# Side-chain recognition between a minibinder and an ImmA/IrrE family metallo-endopeptidase

The target was an ImmA/IrrE family metallo-endopeptidase from Clostridioides difficile.

Target sequence: MDFKIRELINDITQDIIQTYKIQIPIVNINQVVDALGGKVIEDSSLSGYSDGFIRKVDDSFEIVVSPYQPDTRKNFTIAHELGHLFLHMGYGIDDELWNSQDGNQYFRSGNTNKEYQSNEFAAALLMPKHEYKKNYG

Starting minibinder sequence: SPEADRAYDRVRRAVLAAPDDELKELIERTLRELRASGILTEDNIQVLARWMELQLKLAEARKAAA

Predicted structure:
Amino acid sequence: MDFKIRELINDITQDIIQTYKIQIPIVNINQVVDALGGKVIEDSSLSGYSDGFIRKVDDSFEIVVSPYQPDTRKNFTIAHELGHLFLHMGYGIDDELWNSQDGNQYFRSGNTNKEYQSNEFAAALLMPKHEYKKNYG
Amino acid sequence: SPEADRAYDRVRRAVLAAPDDELKELIERTLRELRASGILTEDNIQVLARWMELQLKLAEARKAAA
């Protein structure tokens, strides 16, 4: 993975934090999802398929997660799906891409690179470099 | 691929739509750097397109707030 692409993803993440006034560090990621216009749903039937999924619902979105995860892993799962929301589905950024999403299916990234990109977004959201630097300065 | 084609179209539109010279130079420099590095794969062009669209939206929001 090219360092410059990682920098762009981190810059997108910081701009999203500022645009939506997300409180950092995140205390309750379900409330963050609510403030973004979405909903977190726990679904025990996900066991054996995945830790979580995202889909468009009307003009909004739902993040569905397994309740059988520790809270810290569940938080990362939710942040990872937010990565797909902004980076790959275009929510709040590219209306043409967002309007093209099929709400009848969960989002499918289709490749490992999109999964790495969502992981980078999730890491940046949960541990932003700006706050870390402030704590030392 | 249709995703990559859409992303290239967004990049072209963003360069043309930049509302001021400073933002236009930032976008063009970023594109030049990625192209020169040979890393504009189908997945990477999508990230670039997302970043450019966001920069344009933020510039418009700052202008409206002034």

Every structure and binding outcome described here was computed, and none came from an experiment.

## Step 1: L54F

L54F, in the binder's third helix, ranked far lower than the starting design. L54 had rested against target I12, D15 and I93, and the phenylalanine kept these partners while also reaching I16. Nearby, binder E53 gained contact with target I93, but binder R50 lost its hydrogen bond to the backbone of target L87, and binder R6 and R13 parted from target L97 and E96. The bulkier ring probably fitted only at its neighbors' expense.

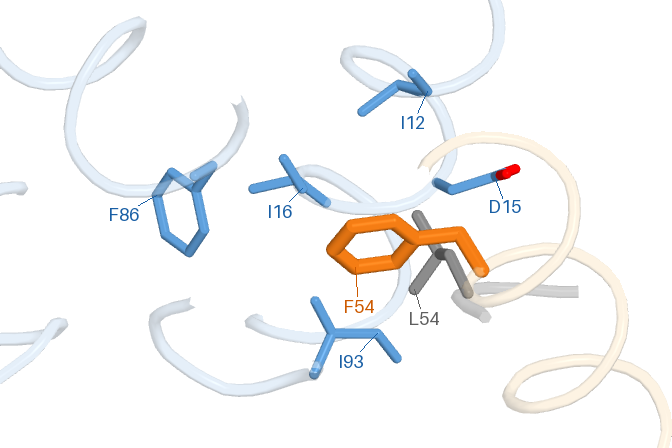
L54F with target I12, D15, I16, F86 and I93, showing the old side chain in gray, the new one in orange and the target residues in blue. These views use one predicted model apiece and draw its polar contacts as dashes; the text follows the consensus of the predictions, so the two can differ.

## Step 2: I39E

The loop mutation I39E was predicted to be harmless, but brought no gain and was not kept. The isoleucine had touched target D2 and I5. The glutamate lay against D2 and K4 and hydrogen-bonded to the backbone of K4 and I5. Those bonds may have been offset by repulsion from the acidic D2 and by packing lost at binder R6 and R50.

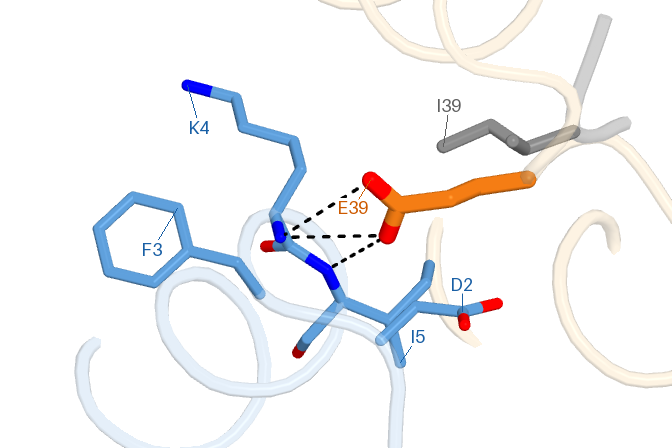
I39E beside target D2, F3, K4 and I5.

## Step 3: D43L

Predicted affinity fell sharply with D43L, in the third helix. The aspartate had formed hydrogen bonds with target N111 and N113 and a salt bridge with K114, whereas leucine merely leaned on N113 and K114. The salt bridges from binder E3 and R13 also disappeared. A hydrophobic side chain seemed a poor substitute for an acid beside this polar, positively charged patch.

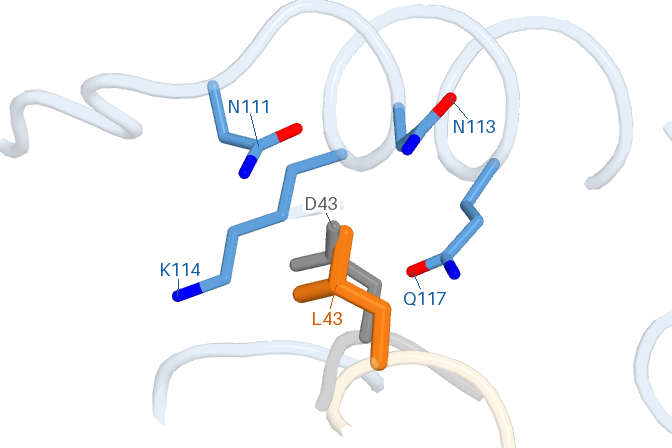
D43L with target N111, N113, K114 and Q117.

## Step 4: T30V+L34P+I39L

The modelled interface deteriorated badly under T30V+L34P+I39L. In the second helix, T30 had grazed target L8 and L34 had covered target K4 and I5, while I39 in the loop had met target D2 and I5. None of the replacements held a lasting contact, and the binder shifted on the target. Proline lacks the backbone hydrogen that a helix uses for bonding, making L34P a plausible culprit, although it was never tested alone.

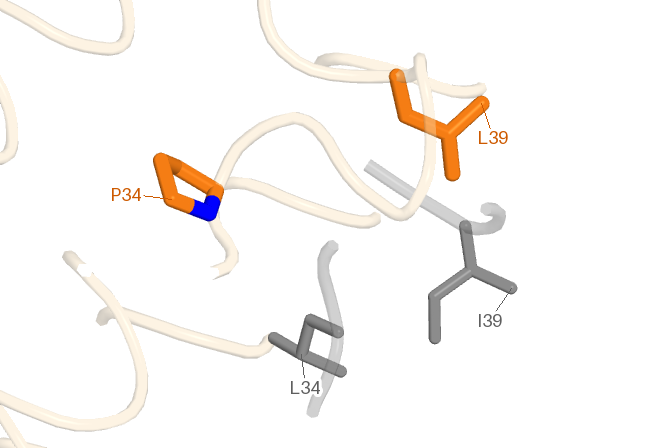
I39L and L34P, with the old binder superimposed on the new pose.

## Step 5: D43E

D43E left predicted affinity about level, and the starting design remained the running best. The glutamate still touched target N113 but gave up the hydrogen bonds to N111 and N113 and the salt bridge to K114. Leucine had lost the same bonds and fared much worse, suggesting that negative charge or polarity mattered more here than any particular bond.

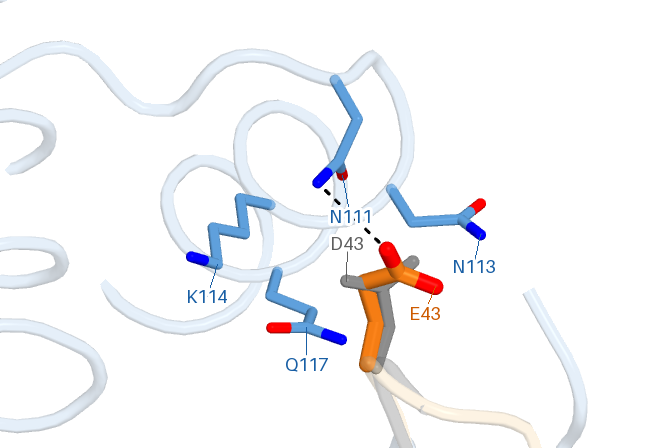
D43E next to target N111, N113, K114 and Q117.

## Step 6: L26A+I39T+W51I

L26A+I39T+W51I was predicted to diminish binding greatly. Position 26 in the second helix had no stable target partner before or after, and T39 lost the loop's hold on target D2 and I5. In the third helix, W51 had spanned target L8 and I12, but isoleucine reached only L8. The binder moved, and binder R10 lost its salt bridge with target D94. Removing a broad ring from a hydrophobic surface may have contributed, though the mutations could not be judged separately.

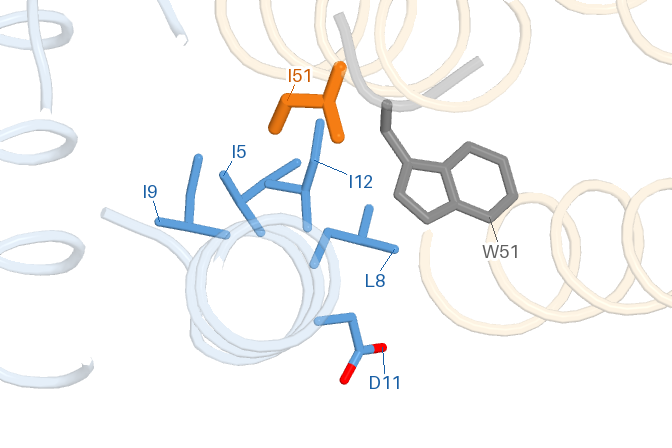
W51I among target I5, L8, I9, D11 and I12.

## Step 7: E33L

With E33L, in the second helix, the design ranked far below the running best. E33 had formed a salt bridge with target K4, and the leucine variant could not be placed reliably on the target. K4 may have needed an acidic partner, but there were no dependable new contacts to confirm this.

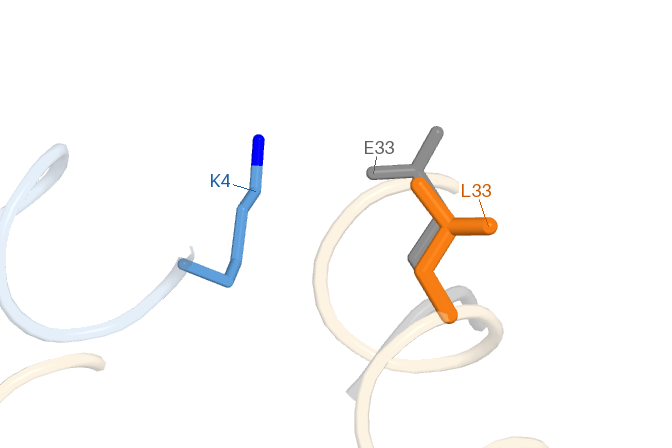
E33L and target K4.

## Step 8: W51R

W51R was predicted to be very harmful. The tryptophan had lain across target L8 and I12, and with arginine the binder's position became uncertain. A flexible, charged side chain presumably covered these hydrophobic residues poorly. Together with the earlier variant containing W51I, this pointed to a preference for a large, mostly nonpolar surface.

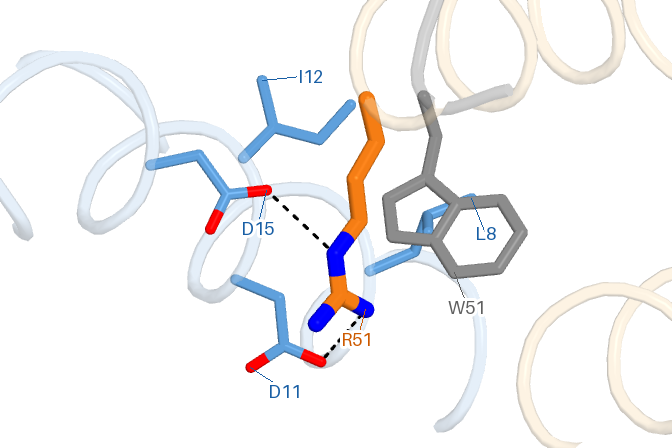
W51R with target L8, D11, I12 and D15.

## Step 9: T30E+L34M+K57T

T30E+L34M+K57T brought a steep fall in predicted affinity. T30 had brushed target L8, L34 had contacted target K4 and I5, and K57 in the third helix had lain along target G92 and I93. No trustworthy arrangement of the complex emerged, so the contacts could not show which mutation was responsible.

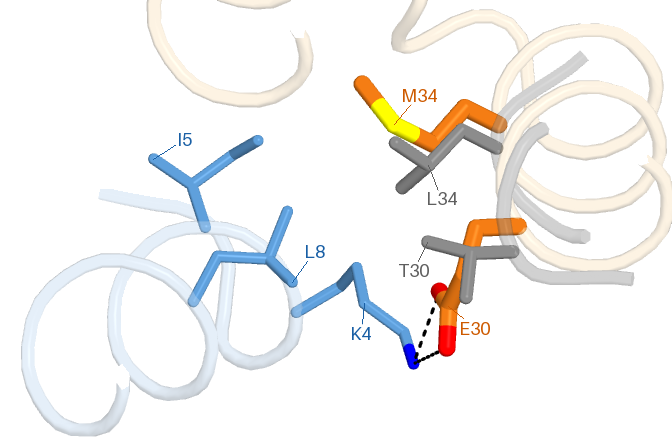
L34M and T30E near target K4, I5 and L8.

## Step 10: E53D

E53D, in the third helix, ranked far lower than the running best, which was still the starting design. E53 had made only glancing contact with target I93, yet shortening it left the binder without a well-defined placement. The contacts did not explain so large an effect. Aspartate's weaker tendency to form helices was one possibility.

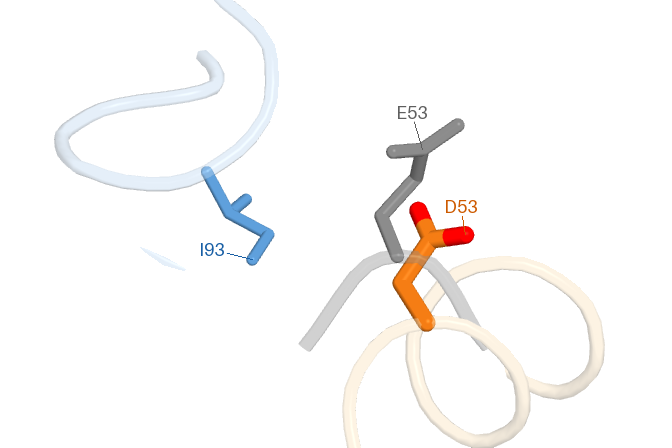
E53D beside target I93.

## Step 11: K57L

K57L was predicted to boost binding, and this design became the running best. The lysine had contacted target G92 and I93, while leucine settled on I93 alone. A nonpolar, helix-favoring side chain plausibly suited that hydrophobic loop residue better than a charged one.

The interface also changed well beyond the mutation. In the binder's first helix, E3, R6 and R10 lost their contacts with target K114, L97 and D94. Binder D5 and Y8 now met target K4, with D5 close to the like-charged target D2. The first helix thus faced another part of the target, and the gain may have owed something to this rearrangement.

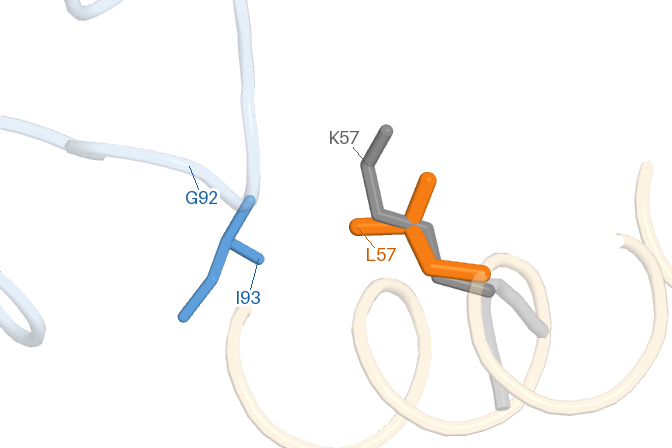
K57L with target G92 and I93.

## Step 12: D9E

Adding D9E to the K57L design lowered predicted affinity, and the mutation was dropped. D9, in the first helix, had by then formed a salt bridge with target K4, but glutamate made no persistent contact. Since the charge was unchanged, the pairing appeared to depend on side-chain length and geometry.

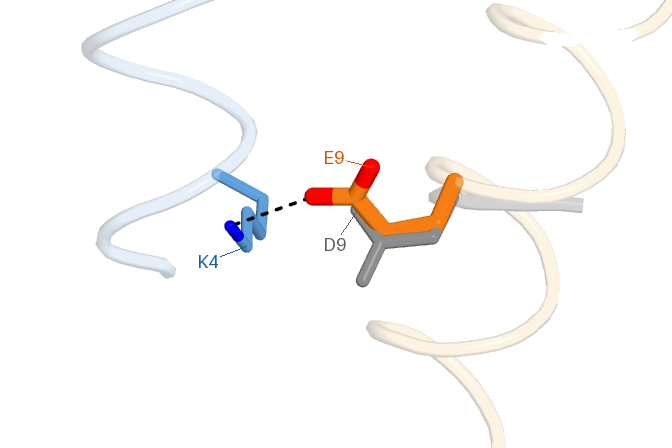
D9E and target K4.

## Step 13: D5E+L57I+L58K

The modelled interface improved with D5E+L57I+L58K, and all three mutations were carried forward. Binder E5 kept the contact with target K4 and no longer held its charge near target D2. I57 rested on target I93 as leucine had. In the third helix, K58 retained the packing of L58 against target D15 and added a salt bridge to it. Relief of repulsion and the new charge pair were both reasonable explanations, but neither was isolated.

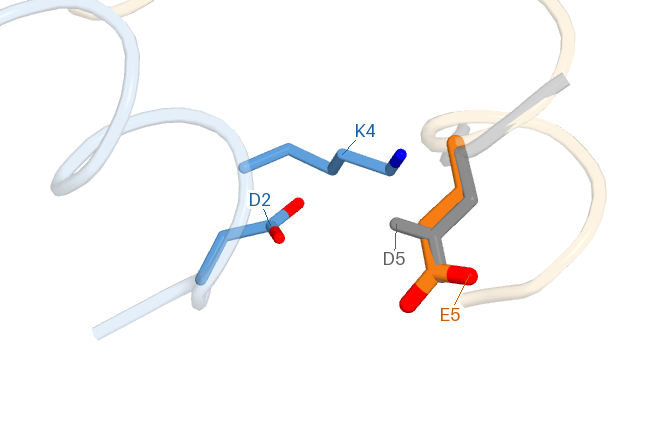
D5E beside target D2 and K4.

## Step 14: A4I+R12K+E53D

A4I+R12K+E53D was predicted to be strongly harmful. In the first helix, position 4 had no regular target contact with either side chain, and K12 lost the salt bridge that R12 had made with target D11. D53 still touched target I93 and stayed near the negative charge of D94, but no longer packed against D94.

The binder shifted, so that its E5, Y8 and D9 left target K4 while its T30 and I39 came back into contact. E53D had also fared badly alone in the starting design, which made it a suspect without clearing the other mutations.

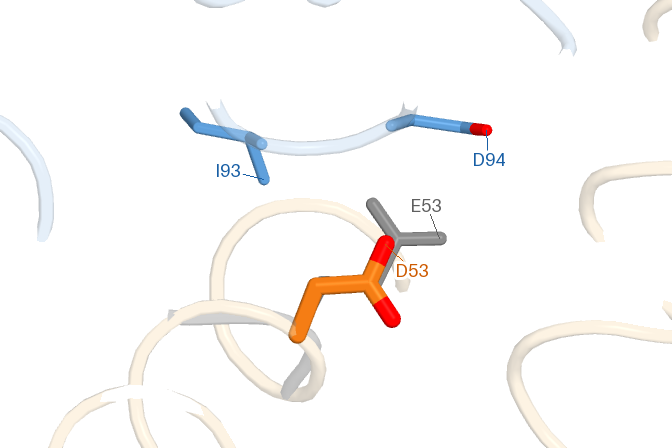
E53D with target I93 and D94.

## Step 15: Q55R

Predicted affinity rose with Q55R, in the third helix, and the mutation joined the running best. Glutamine's hydrogen bond to target D15 became a salt bridge, probably a better match for that acidic side chain. Binder W51 also gained a hydrogen bond to target D11, and binder D43 a backbone hydrogen bond with target Q117. These gains apparently outweighed some lost packing at binder V47, L54 and K58.

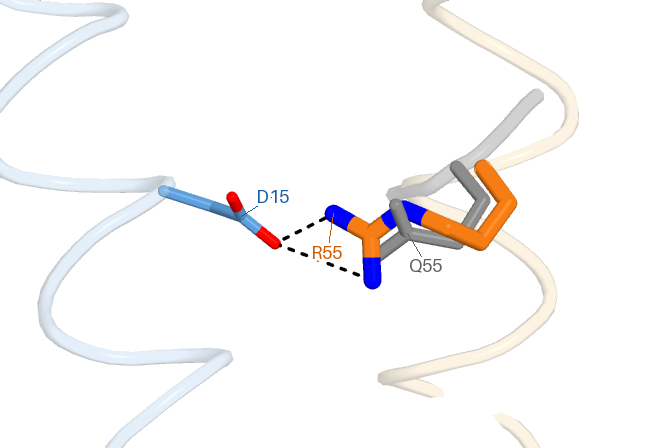
Q55R and target D15.

## Step 16: R12K+D43N+R50K

R12K+D43N+R50K ranked far below the running best and was discarded. K12 preserved the salt bridge to target D11 and added one to E7. N43 still touched target N113 and hydrogen-bonded to Q117, but lost the polar bonds to N111, N113 and K114. In the third helix, R50 had contacted target L87 and I93, hydrogen-bonded to the L87 backbone and paired with D94, whereas lysine kept only the I93 contact.

The losses at positions 43 and 50 looked the likelier causes, though their shares were unknown. Asparagine lacks aspartate's charge, and lysine cannot reproduce arginine's broad array of hydrogen-bond donors.

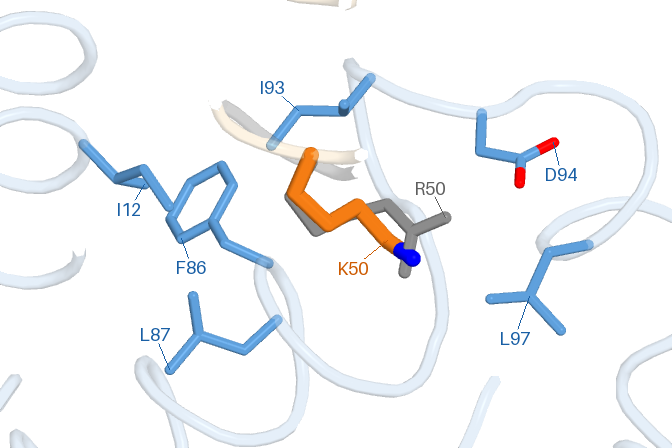
R50K among target I12, F86, L87, I93, D94 and L97.

## The final design: D5E+Q55R+K57I+L58K

The best design overall came from step 15 and carried D5E+Q55R+K57I+L58K, with position 57 having passed through leucine. It ranked far higher than the starting design, and its interface was predicted with confidence.

Final minibinder sequence: SPEAERAYDRVRRAVLAAPDDELKELIERTLRELRASGILTEDNIQVLARWMELRLIKAEARKAAA

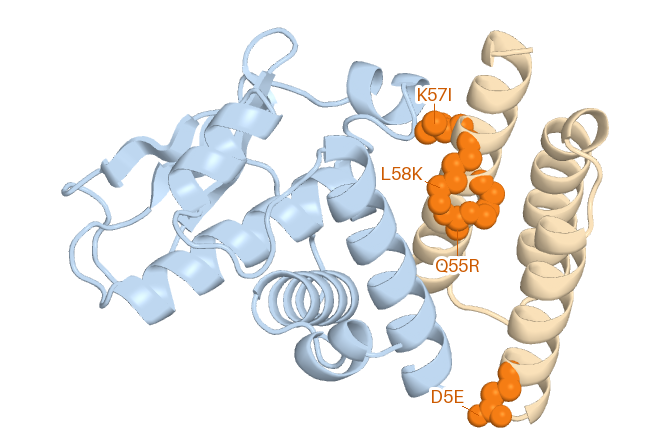
The whole final complex, with the target in pale blue, the binder in pale orange and the side chains that differ from the start as orange spheres.

## What the predictions favored in a binder

The predictions favored a third helix that covered the target's hydrophobic residues. Binder V47 and L48 met target I5 and L8, W51 spanned target L8 and I12, and L54 lay against target I12 and I93. Among the side chains tried, tryptophan was preferred at 51, leucine at 54, and leucine or isoleucine at 57, facing target I93.

Around this core, the models favored complementary charges: an acid at binder position 43 near target N113 and K114, arginine at 50 for target L87 and D94, and basic residues at 55 and 58 for target D15. In the final arrangement the first helix supplied Y8 against target K4, I5 and L8, a short acid at 9 for target K4, and R12 for target D11. The evidence for binder positions 12, 50 and 58 came from contacts and combined mutations only, and positions 8, 47 and 48 were never varied.

The changes to avoid, according to the predictions, were aromatic bulk at 54, arginine in place of W51, a hydrophobic residue at 43, aspartate at 53, loss of the acid paired with target K4 and, less certainly, proline in the second helix. Keeping the same charge was no guarantee, since exchanging aspartate and glutamate was predicted to be harmless at 43 but harmful at 9 and very harmful at 53.